Reviewing a nanobody interface on holo-[acyl-carrier-protein] synthase

The surface this nanobody covers is a helix and the loop that follows it, together with a second patch where another helix runs out into a loop. The first area mixes acidic, basic, polar and greasy side chains. The second offers exposed backbone and a few hydrophobic residues. The target is the holo-[acyl-carrier-protein] synthase of a Fibrobacterota bacterium, an enzyme that attaches the phosphopantetheine arm to acyl carrier protein. Every structure and outcome here is computed by a prediction model; nobody has measured binding.

Target sequence: MIKGIGTDVVEIQRIEKMISNYGDLFLKKVFTEQEMAFCNRMAFPAPHFAGRWAAKEAFYKALPVSCQQHSFWKSIEIIPGEDGRKPVVRIIDEKLKEVLKGESVSSVHVSISHERSICTAVVIIE

Starting nanobody sequence: QVQLQESGGGLVEAGGSLRLSCLGSGLTSSIYRMGWFRQAPGKEREFVASILTKTGGTNYADSVKGRFTISRDNAKNTVYLQMSSLKPEDTAVYYCAGQKLGSSAVWGQGTQVTVSS

Folding the sequences together gives this model.
């Protein structure tokens, strides 16, 4: 049973401007070290950061209301799956894990897409 | 327009050091991230190091951490890559890249680094 669906859309240039203006002050607030390492290896890191931003926003929107107060930017990380192509949500924060189990959440699905100047993400929580 | 020109490549023995330079000209204020990439024959271009032009934050590939240092001289519009403890597997063409807002980049023509044993 689907417990929630969330979506988010973000302009890639908004993320570029935040990186340009704030650098690691911005990046370290939002992204885990593993996410930063992955994105910074790309020729164009900003779309990859923007996709993860959108995914984190979509995840928050998909959460049961009771879980939302325990979810912060770095409570999850978006990593490549085993095939290296499909992203996967990994829950980092232990309190968030507890409340998700209390709501009988069994799985989290994420899809990220971008086109030229924008990124979109969809999260489904079951 | 932004133009990037690499220099400092050459032949060096394993364990040695080189310093690469990347001189920027034109509207370099539009560049928010500078970096080095490298490409060995028959391989894909790979990330080496980057530096954010405003805040100075740096990132390195795992294969070069502790051996390579990226830095920037704001007054000269120049980015450096100090390479130490060089290994034969560091042999590649090294490219400088600058990233502009709007997901666009400028690339240099590359400089050859060859590490012999």
């Amino acid at each position: 049973m689907i417990k929630g669906i969330g979506t988010d859309v973000v302009e890639i240039q908004r993320i570029e401007k935040m990186i340009s203006n704030y650098g690691d002050l911005f990046l370290k607030k939002v992204f885990t070290e593993q996410e930063m390492a992955f994105c910074n290896r790309m020729a164009f890191p900003a779309p990859h950061f923007a996709g993860r931003w959108a995914a984190k926003e979509a995840f928050y929107k998909a959460l049961p209301v009771s879980c939302q107060q325990h979810s912060f930017w770095k409570s999850i990380e978006i990593i490549p799956g085993e095939d290296g192509r499909k992203p996967v949500v990994r829950i980092i924060d232990e309190k968030l894990k507890e409340v998700l189990k209390g709501e009988s959440v069994s799985s989290v699905h994420v899809s990220i897409s971008h086109e030229r100047s924008i990124c979109t993400a969809v999260v489904i929580i079951e | 327009q932004v133009q990037l020109q690499e220099s400092g490549g050459g032949l060096v023995e394993a364990g040695g050091s080189l310093r690469l330079s990347c001189l920027g000209s034109g509207l370099t204020s539009s560049i928010y991230r500078m970096g080095w990439f490298r490409q060995a024959p028959g391989k894909e271009r790979e990330f080496v190091a980057s530096i954010l032009t405003k805040t100075g934050g740096t990132n390195y590939a795992d294969s070069v951490k502790g051996r390579f240092t990226i830095s920037r001289d704001n007054a000269k519009n120049t980015v450096y890559l100090q390479m130490s403890s060089l290994k034969p597997e560091d042999t590649a063409v090294y490219y400088c890249a600058g990233q502009k807002l709007g997901s666009s980049a400028v690339w240099g023509q590359g400089t050859q680094v060859t590490v012999s044993s």

Residues are numbered sequentially along each chain, not by an antibody scheme. In the starting model, the binder's Tyr32 lies against the target's Glu16, Ile19 and Ser20, while Leu101 covers Gln13, Glu16 and Lys17. Binder residues Gly102 and Ser103 hydrogen-bond to Glu16 through their own backbone. Leu52 sits on Ile19 and Gly23, and Thr55 on Tyr22. At the second patch, Arg33 hydrogen-bonds to the backbone of Asn40 and rests on Pro45, Asn59 bonds to Asn40, and Phe47 covers Asn40 and Arg41. Phe37 meets Met42 and Ala43, Gln99 bonds to the backbone of Ala43 and touches Phe44, and Ala105 also touches Phe44.

The first mutant carries two changes, threonine 55 to serine and alanine 105 to aspartate. Thr55 touches the target's Tyr22, and Ala105 sits against Phe44. Swapping in the pair is predicted to leave a much weaker binder of the target, so the start remains the running best. The model finds no placement it trusts, so there are no new contacts to read. A charged aspartate facing hydrophobic Phe44 is a likely problem, though the serine can't be cleared.

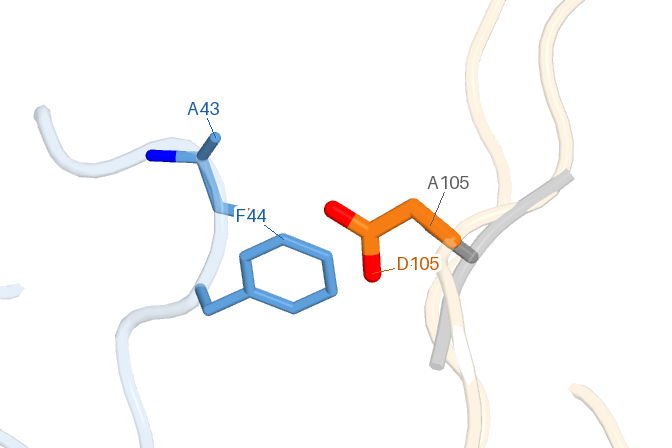
Alanine 105 to aspartate, laid onto the earlier pose, with the old side chain gray, the new one orange, and the target's Ala43 and Phe44 blue. Each close-up shows one of several predicted models, with close polar atoms joined by dashes; some don't hold up in repeat predictions, and the text doesn't count them.

The next mutant makes one change, tyrosine 32 to asparagine, in the first binding loop. Tyr32 spans Glu16, Ile19 and Ser20 on the target's helix. The variant's affinity is estimated to be far lower than that of the running best, and it is dropped. Again no reliable placement emerges. Asparagine is smaller and has no ring, so it probably can't cover the same stretch of helix.

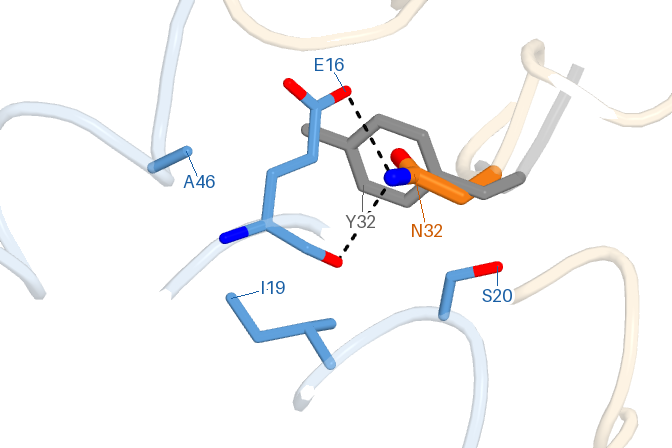
Tyrosine 32 to asparagine, beside the target's Glu16, Ile19, Ser20 and Ala46.

The same position is changed again, tyrosine 32 to leucine, which keeps a hydrophobic side chain but removes the ring and its hydroxyl. Annotation for the binder: leucine 32 is predicted to make it bind the target much worse. The running best stands, and the model commits to no docked arrangement. Greasiness alone does not seem to replace what the tyrosine supplies.

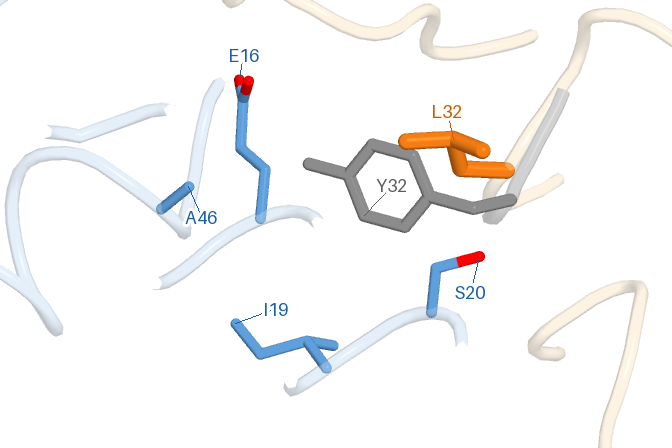
Tyrosine 32 to leucine, beside the target's Glu16, Ile19, Ser20 and Ala46.

Now threonine 55 to isoleucine is paired with alanine 105 to arginine, at the positions that touch Tyr22 and Phe44. Together they make predicted binding weaker, and neither is kept. Yet both new side chains find partners: Ile55 reaches Asn21 and Tyr22, while Arg105 hydrogen-bonds to the backbone of Ala43 and lies on Ala43 and Phe44. Elsewhere, Tyr32 loses Ile19, and Arg33 and Asn59 lose their hydrogen bonds at Asn40. The larger side chains may disturb their neighbours, but the pair can't be separated.

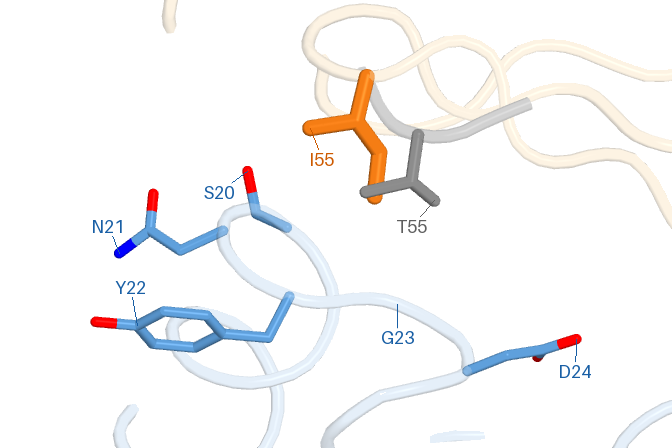
Threonine 55 to isoleucine, near the target's Ser20, Asn21, Tyr22, Gly23 and Asp24.

The following mutant combines arginine 33 to histidine with glycine 57 to asparagine. Arg33 bonds to the backbone of Asn40 and rests on Pro45; Gly57 only grazes Asp24. Predicted affinity class for the pair: compromised. The running best is unchanged. His33 keeps Pro45 but loses the hydrogen bond, perhaps because it is shorter than arginine. Asn57 gains one to the backbone of Asp24, and Tyr32 gains one to Glu16, while Ser103 loses its backbone bond to Glu16. The loss at position 33 may outweigh these gains, though nothing here isolates it.

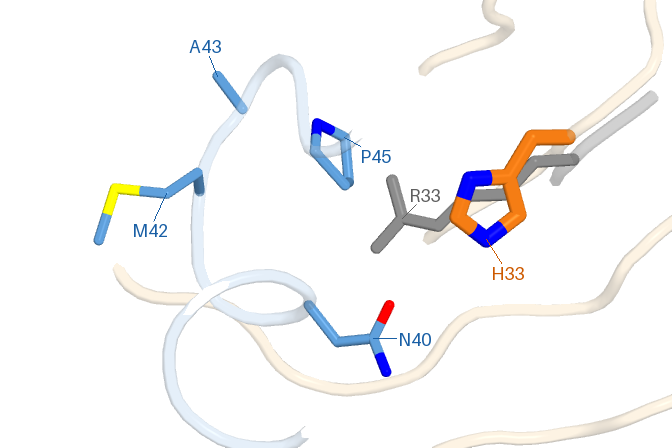
Arginine 33 to histidine, with the target's Asn40, Met42, Ala43 and Pro45.

A single change comes next, leucine 52 to glutamine. Leu52 presses on the target's Ile19 and Gly23. Swapping in glutamine is expected to leave the nanobody a weaker binder of the target, and leucine stays. Gln52 has only slight contact with the same two residues. Tyr32 gains a hydrogen bond to Glu16 and Trp107 meets Ala43, but Asn59 loses Asn40 altogether. A polar side chain is probably a poorer match for Ile19.

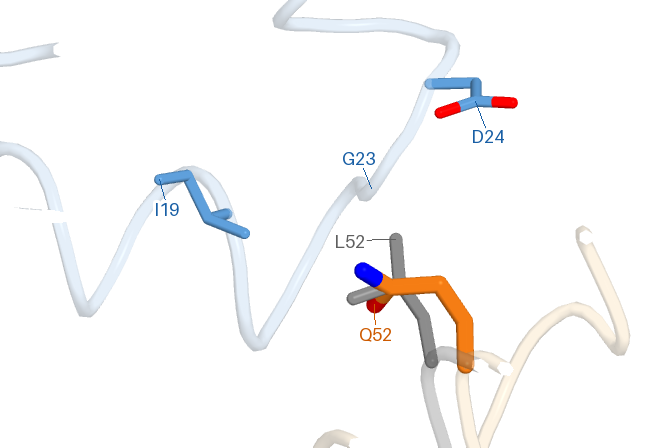
Leucine 52 to glutamine, over the target's Ile19, Gly23 and Asp24.

Position 32 returns with tyrosine 32 to glutamate, in place of the ring that covers Glu16, Ile19 and Ser20. The glutamate variant's affinity is estimated to be far lower than that of the running best, which keeps its tyrosine. The interface can't be placed with any assurance. Besides lacking the ring, the new side chain would bring negative charge towards the target's Glu16, which likely repels it.

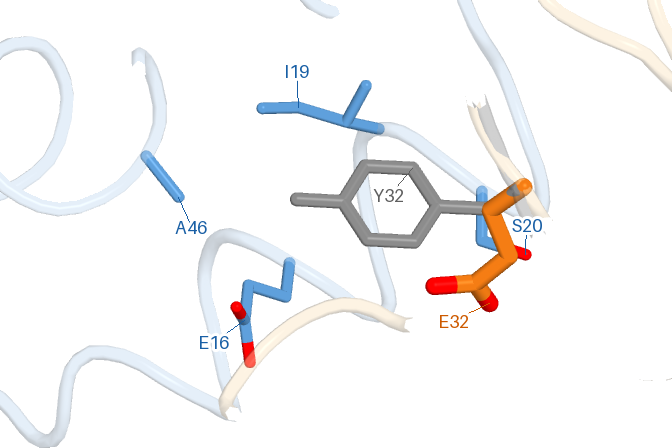
Tyrosine 32 to glutamate, laid onto the earlier pose, beside the target's Glu16, Ile19, Ser20 and Ala46.

Glycine 57 to aspartate is the next mutant, made alone. The glycine, in the second binding loop, has little more than a brush with Asp24. Annotation for the binder: aspartate 57 is predicted to make it bind the target better. This change is carried forward as the new running best. Asp57 rests on Asp24 and hydrogen-bonds to its backbone, although Tyr32 gives up Ile19. Two negative charges now sit close together, a likely cost, but the new hydrogen bond may more than repay it.

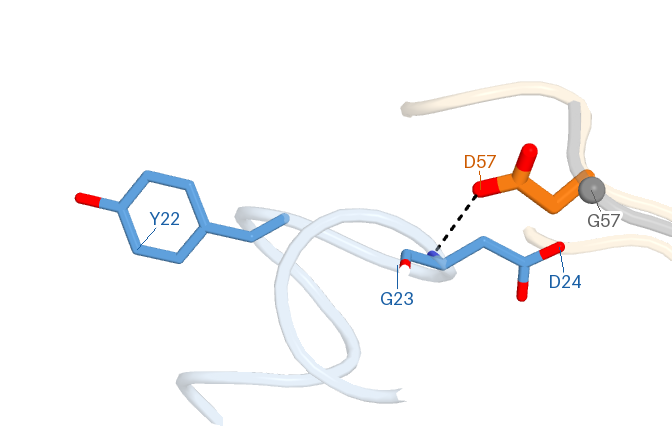
Glycine 57 to aspartate, near the target's Tyr22, Gly23 and Asp24.

On that background, leucine 101 is changed to aspartate. Leu101, in the third binding loop, lies along Glu16 and Lys17. The change makes predicted binding far weaker, and leucine is retained. The model no longer settles on a way of docking. A negative side chain set beside the target's Glu16 is the probable trouble, even with Lys17 nearby.

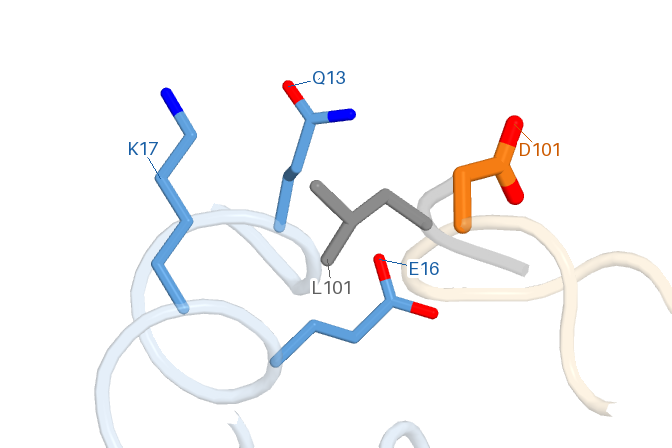
Leucine 101 to aspartate, laid onto the earlier pose, with the target's Gln13, Glu16 and Lys17.

Aspartate 57 to serine then tests the newly adopted residue, with its hydrogen bond to the backbone of Asp24. Predicted affinity class for serine 57: compromised. The aspartate stays. Ser57 makes only faint contact with Asp24, and Thr55 comes away from Tyr22. Serine removes the awkward like charge, yet its shorter side chain probably can't hold the same bond.

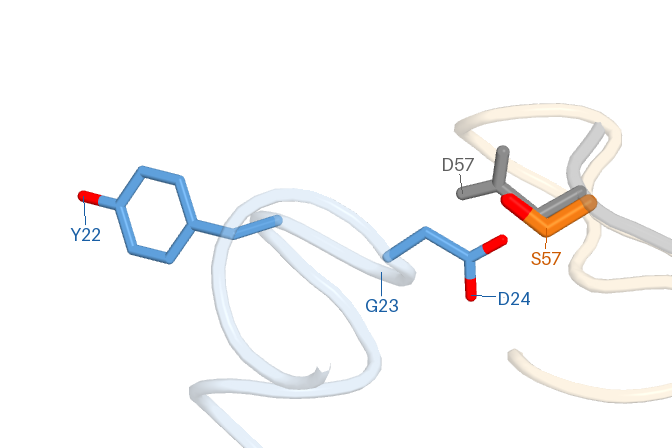
Aspartate 57 to serine, near the target's Tyr22, Gly23 and Asp24.

Another double mutant joins leucine 52 to histidine with alanine 105 to leucine. Leu52 covers Ile19 and Gly23; Ala105 touches Phe44. Swapping in both is predicted to leave a weaker binder of the target, so neither is adopted. His52 keeps its old contacts and hydrogen-bonds to the backbone of Ile19 and Ser20, while Leu105 touches Ala43 and Phe44. Tyr32 regains Ile19 and bonds to Glu16, and Asp62 forms a salt bridge with Arg41. Against this, Phe37 loses Met42, Lys54 its bond to Asn21, and Gln99 its hold on Phe44. These contacts don't explain the result.

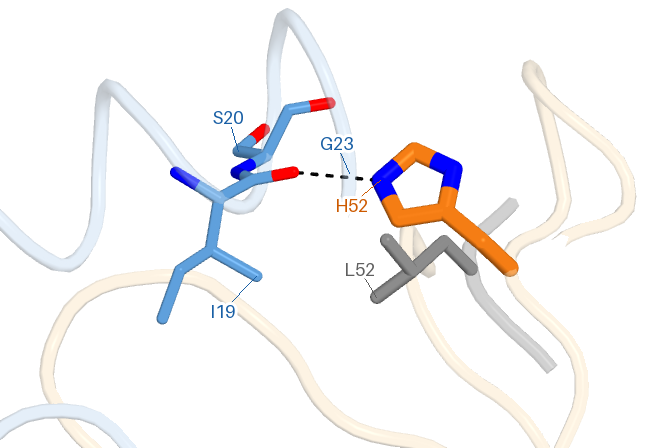
Leucine 52 to histidine, over the target's Ile19, Ser20 and Gly23.

Next, aspartate 57 goes back to glycine while glutamine 99 changes to glutamate. Asp57 holds the backbone of Asp24, and Gln99 rests on Phe44. This variant's affinity is estimated to be far lower than that of the running best, and both changes are dropped. The nanobody docks differently: Gly57 now skims Glu115 and Arg116, and Glu99 touches Met42, Phe44 and His48, with hydrogen bonds to His48 and to the backbone of Ala43 and Phe44. The attraction of an acidic side chain to His48 may favour this other arrangement, but losing Asp57 could contribute as well.

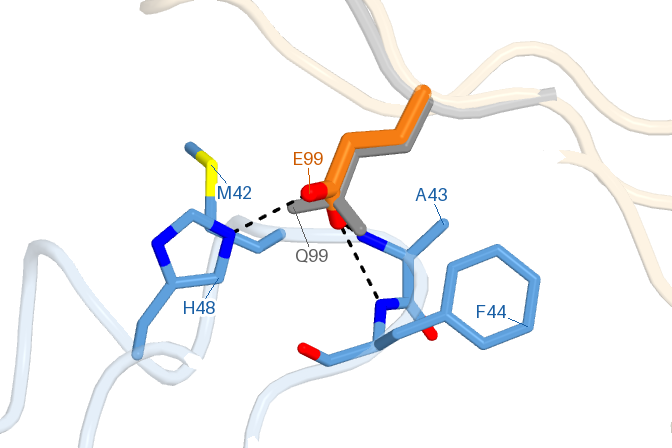
Glutamine 99 to glutamate, with the old binder laid onto the new pose, around the target's Met42, Ala43, Phe44 and His48.

Two changes follow together, tyrosine 32 to threonine and aspartate 57 to serine. Tyr32 covers Glu16 and Ser20 in the running best, and Asp57 anchors to Asp24. Annotation for the binder: the pair is predicted to make it bind the target much worse. Both original residues remain, and no dependable interface is modelled. Serine 57 alone costs less than this, so the small, ringless threonine probably adds to the damage.

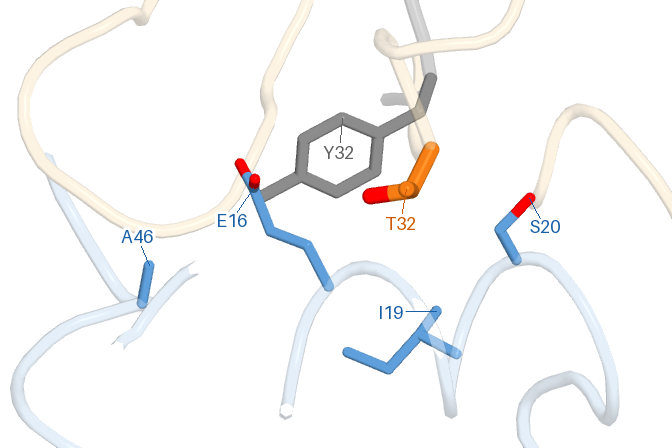
Tyrosine 32 to threonine, beside the target's Glu16, Ile19, Ser20 and Ala46.

The third binding loop now takes two changes, lysine 100 to proline and alanine 105 to valine. Lys100 scarcely meets Glu16, while Ala105 touches Phe44. The pair makes predicted binding stronger, and both are carried forward. Their own contacts don't explain why: Pro100 still only skims Glu16, and Val105 trades Phe44 for light contact with Ala43. The gains lie elsewhere, with Tyr32 bonding to Glu16 and Arg33 to the backbone of Met42 and Ala43, while Ser103 loses its bond to Glu16. Rigid proline may steady the loop, but the two changes are not tested apart.

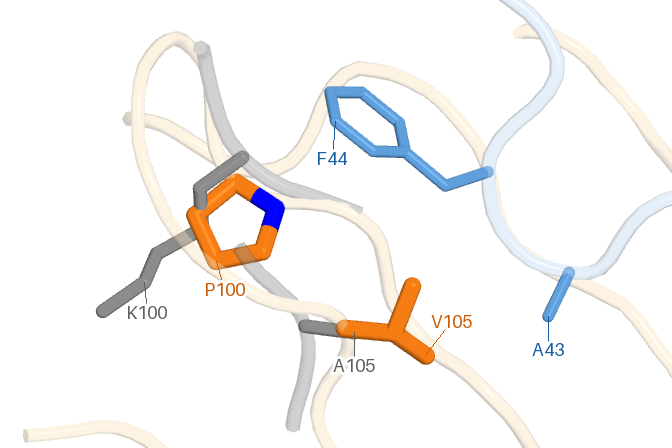
Lysine 100 to proline and alanine 105 to valine, near the target's Ala43 and Phe44.

From this updated design, lysine 54 is changed to tyrosine and leucine 101 to asparagine. Lys54 hydrogen-bonds to Asn21, and Leu101 covers Glu16 and Lys17. Predicted affinity class for the pair: severely compromised. Both revert. Without a credible docked model, the share of each is unknown; asparagine may cover the helix less well than leucine, and the lysine's bond is also at stake.

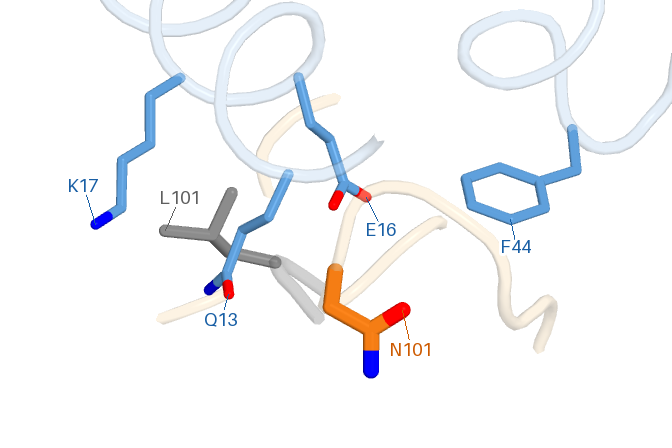
Leucine 101 to asparagine, laid onto the earlier pose, with the target's Gln13, Glu16, Lys17 and Phe44.

Another pair sets arginine 33 to isoleucine beside leucine 101 to lysine. Arg33 bonds to the backbone of Asn40, Met42 and Ala43 and rests on Pro45; Leu101 again covers Glu16 and Lys17. Swapping in both is predicted to leave a far weaker binder of the target, so the running best holds. The model offers no pose worth reading. Isoleucine's side chain can't hydrogen-bond, which probably matters here, though lysine 101 may share the blame.

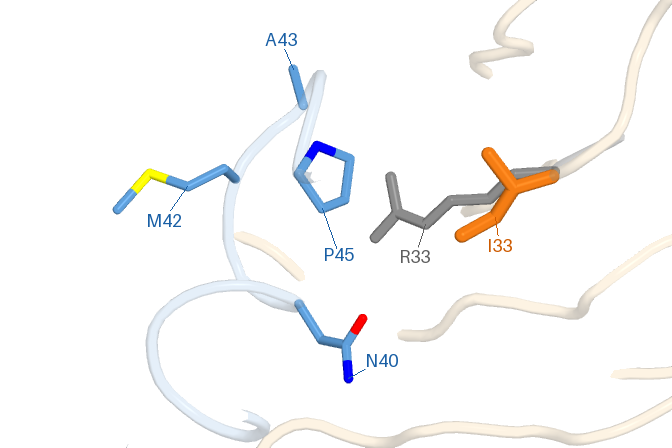
Arginine 33 to isoleucine, laid onto the earlier pose, with the target's Asn40, Met42, Ala43 and Pro45.

Threonine 53 to isoleucine is then combined with glutamine 99 to asparagine. Thr53 has no lasting contact with the target, and Gln99 leans on Phe44. This variant's affinity is estimated to be higher than that of the running best, and both changes are adopted. Ile53 still has no steady partner. Asn99 hydrogen-bonds to the backbone of Ala43, and Ser104 takes up contact with Phe44, while Arg33 loses its bond at Ala43 and Asn59 its bond to Asn40. The shorter, polar asparagine may suit the exposed backbone, but isoleucine's part is unresolved.

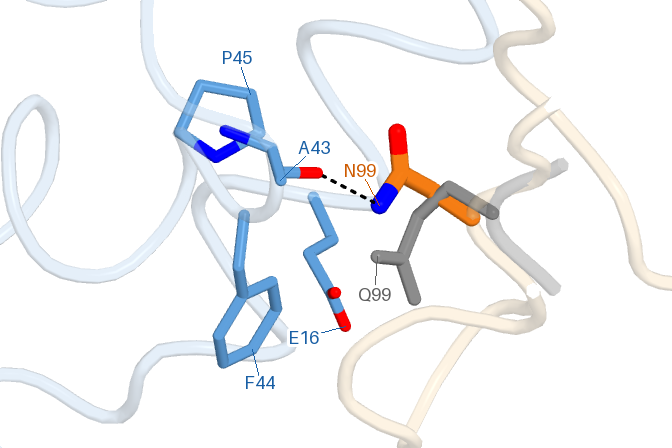
Glutamine 99 to asparagine, around the target's Glu16, Ala43, Phe44 and Pro45.

The next mutant changes threonine 55 to glutamine and leucine 101 to asparagine. Thr55 touches Tyr22, and Leu101 covers Glu16 and Lys17. Annotation for the binder: the pair is predicted to make it bind the target no differently, so the running best is kept. Gln55 bonds to the backbone of Ser20 and Asn21 and touches Tyr22 and Gly23; Asn101 bonds to Ser20. Arg33 regains its bond to the backbone of Ala43, but Leu52 loses Ile19 and Lys54 its bond to Asn21. New polar contacts probably offset the lost ones.

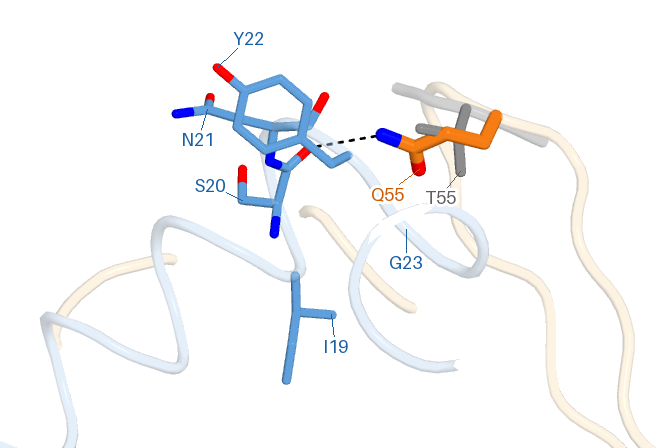
Threonine 55 to glutamine, near the target's Ser20, Asn21, Tyr22, Gly23 and Asp24.

The overall best is therefore the design carrying isoleucine 53, aspartate 57, asparagine 99, proline 100 and valine 105. It is predicted to bind far better than the start, with a confidently modelled interface.

Final nanobody sequence: QVQLQESGGGLVEAGGSLRLSCLGSGLTSSIYRMGWFRQAPGKEREFVASILIKTGDTNYADSVKGRFTISRDNAKNTVYLQMSSLKPEDTAVYYCAGNPLGSSVVWGQGTQVTVSS

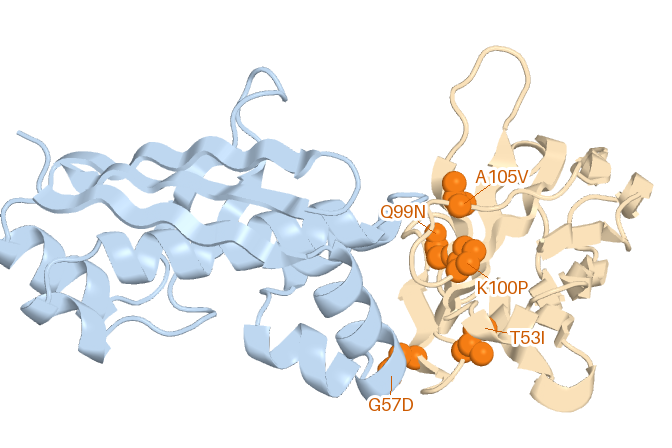
The whole final complex, target pale blue and binder pale orange, with the side chains that differ from the start as orange spheres.

What the predictions favor on this target begins with tyrosine at binder position 32, against Glu16, Ile19 and Ser20. Asparagine, leucine and glutamate each fail there alone, and threonine fails in a pair; other aromatic residues are untried. Leucine suits position 52, over Ile19 and Gly23: glutamine is weaker alone, and histidine is weaker in a pair. At 57, aspartate beats both glycine and serine, holding the backbone of Asp24 despite the like charge. Position 101 favors leucine over aspartate beside Glu16 and Lys17, while asparagine's result depends on its company.

Other lessons are less certain. Arginine 33 looks worth keeping for its bonds to the backbone around Asn40 and Met42, though its replacements were only tried in pairs. Asparagine at 99, reaching the backbone of Ala43, belongs to an improved pair; glutamate there accompanies a different pose. At 105, valine belongs to an improved pair, while aspartate, arginine and leucine all appear in weaker ones, so a small hydrophobic residue is the safer choice. Proline 100 and isoleucine 53 come with gains that their own contacts don't explain. Above all, avoid giving up the ring at 32 or placing negative charge beside Glu16, and don't judge a change by its new contacts alone, since several weaker mutants gain them too.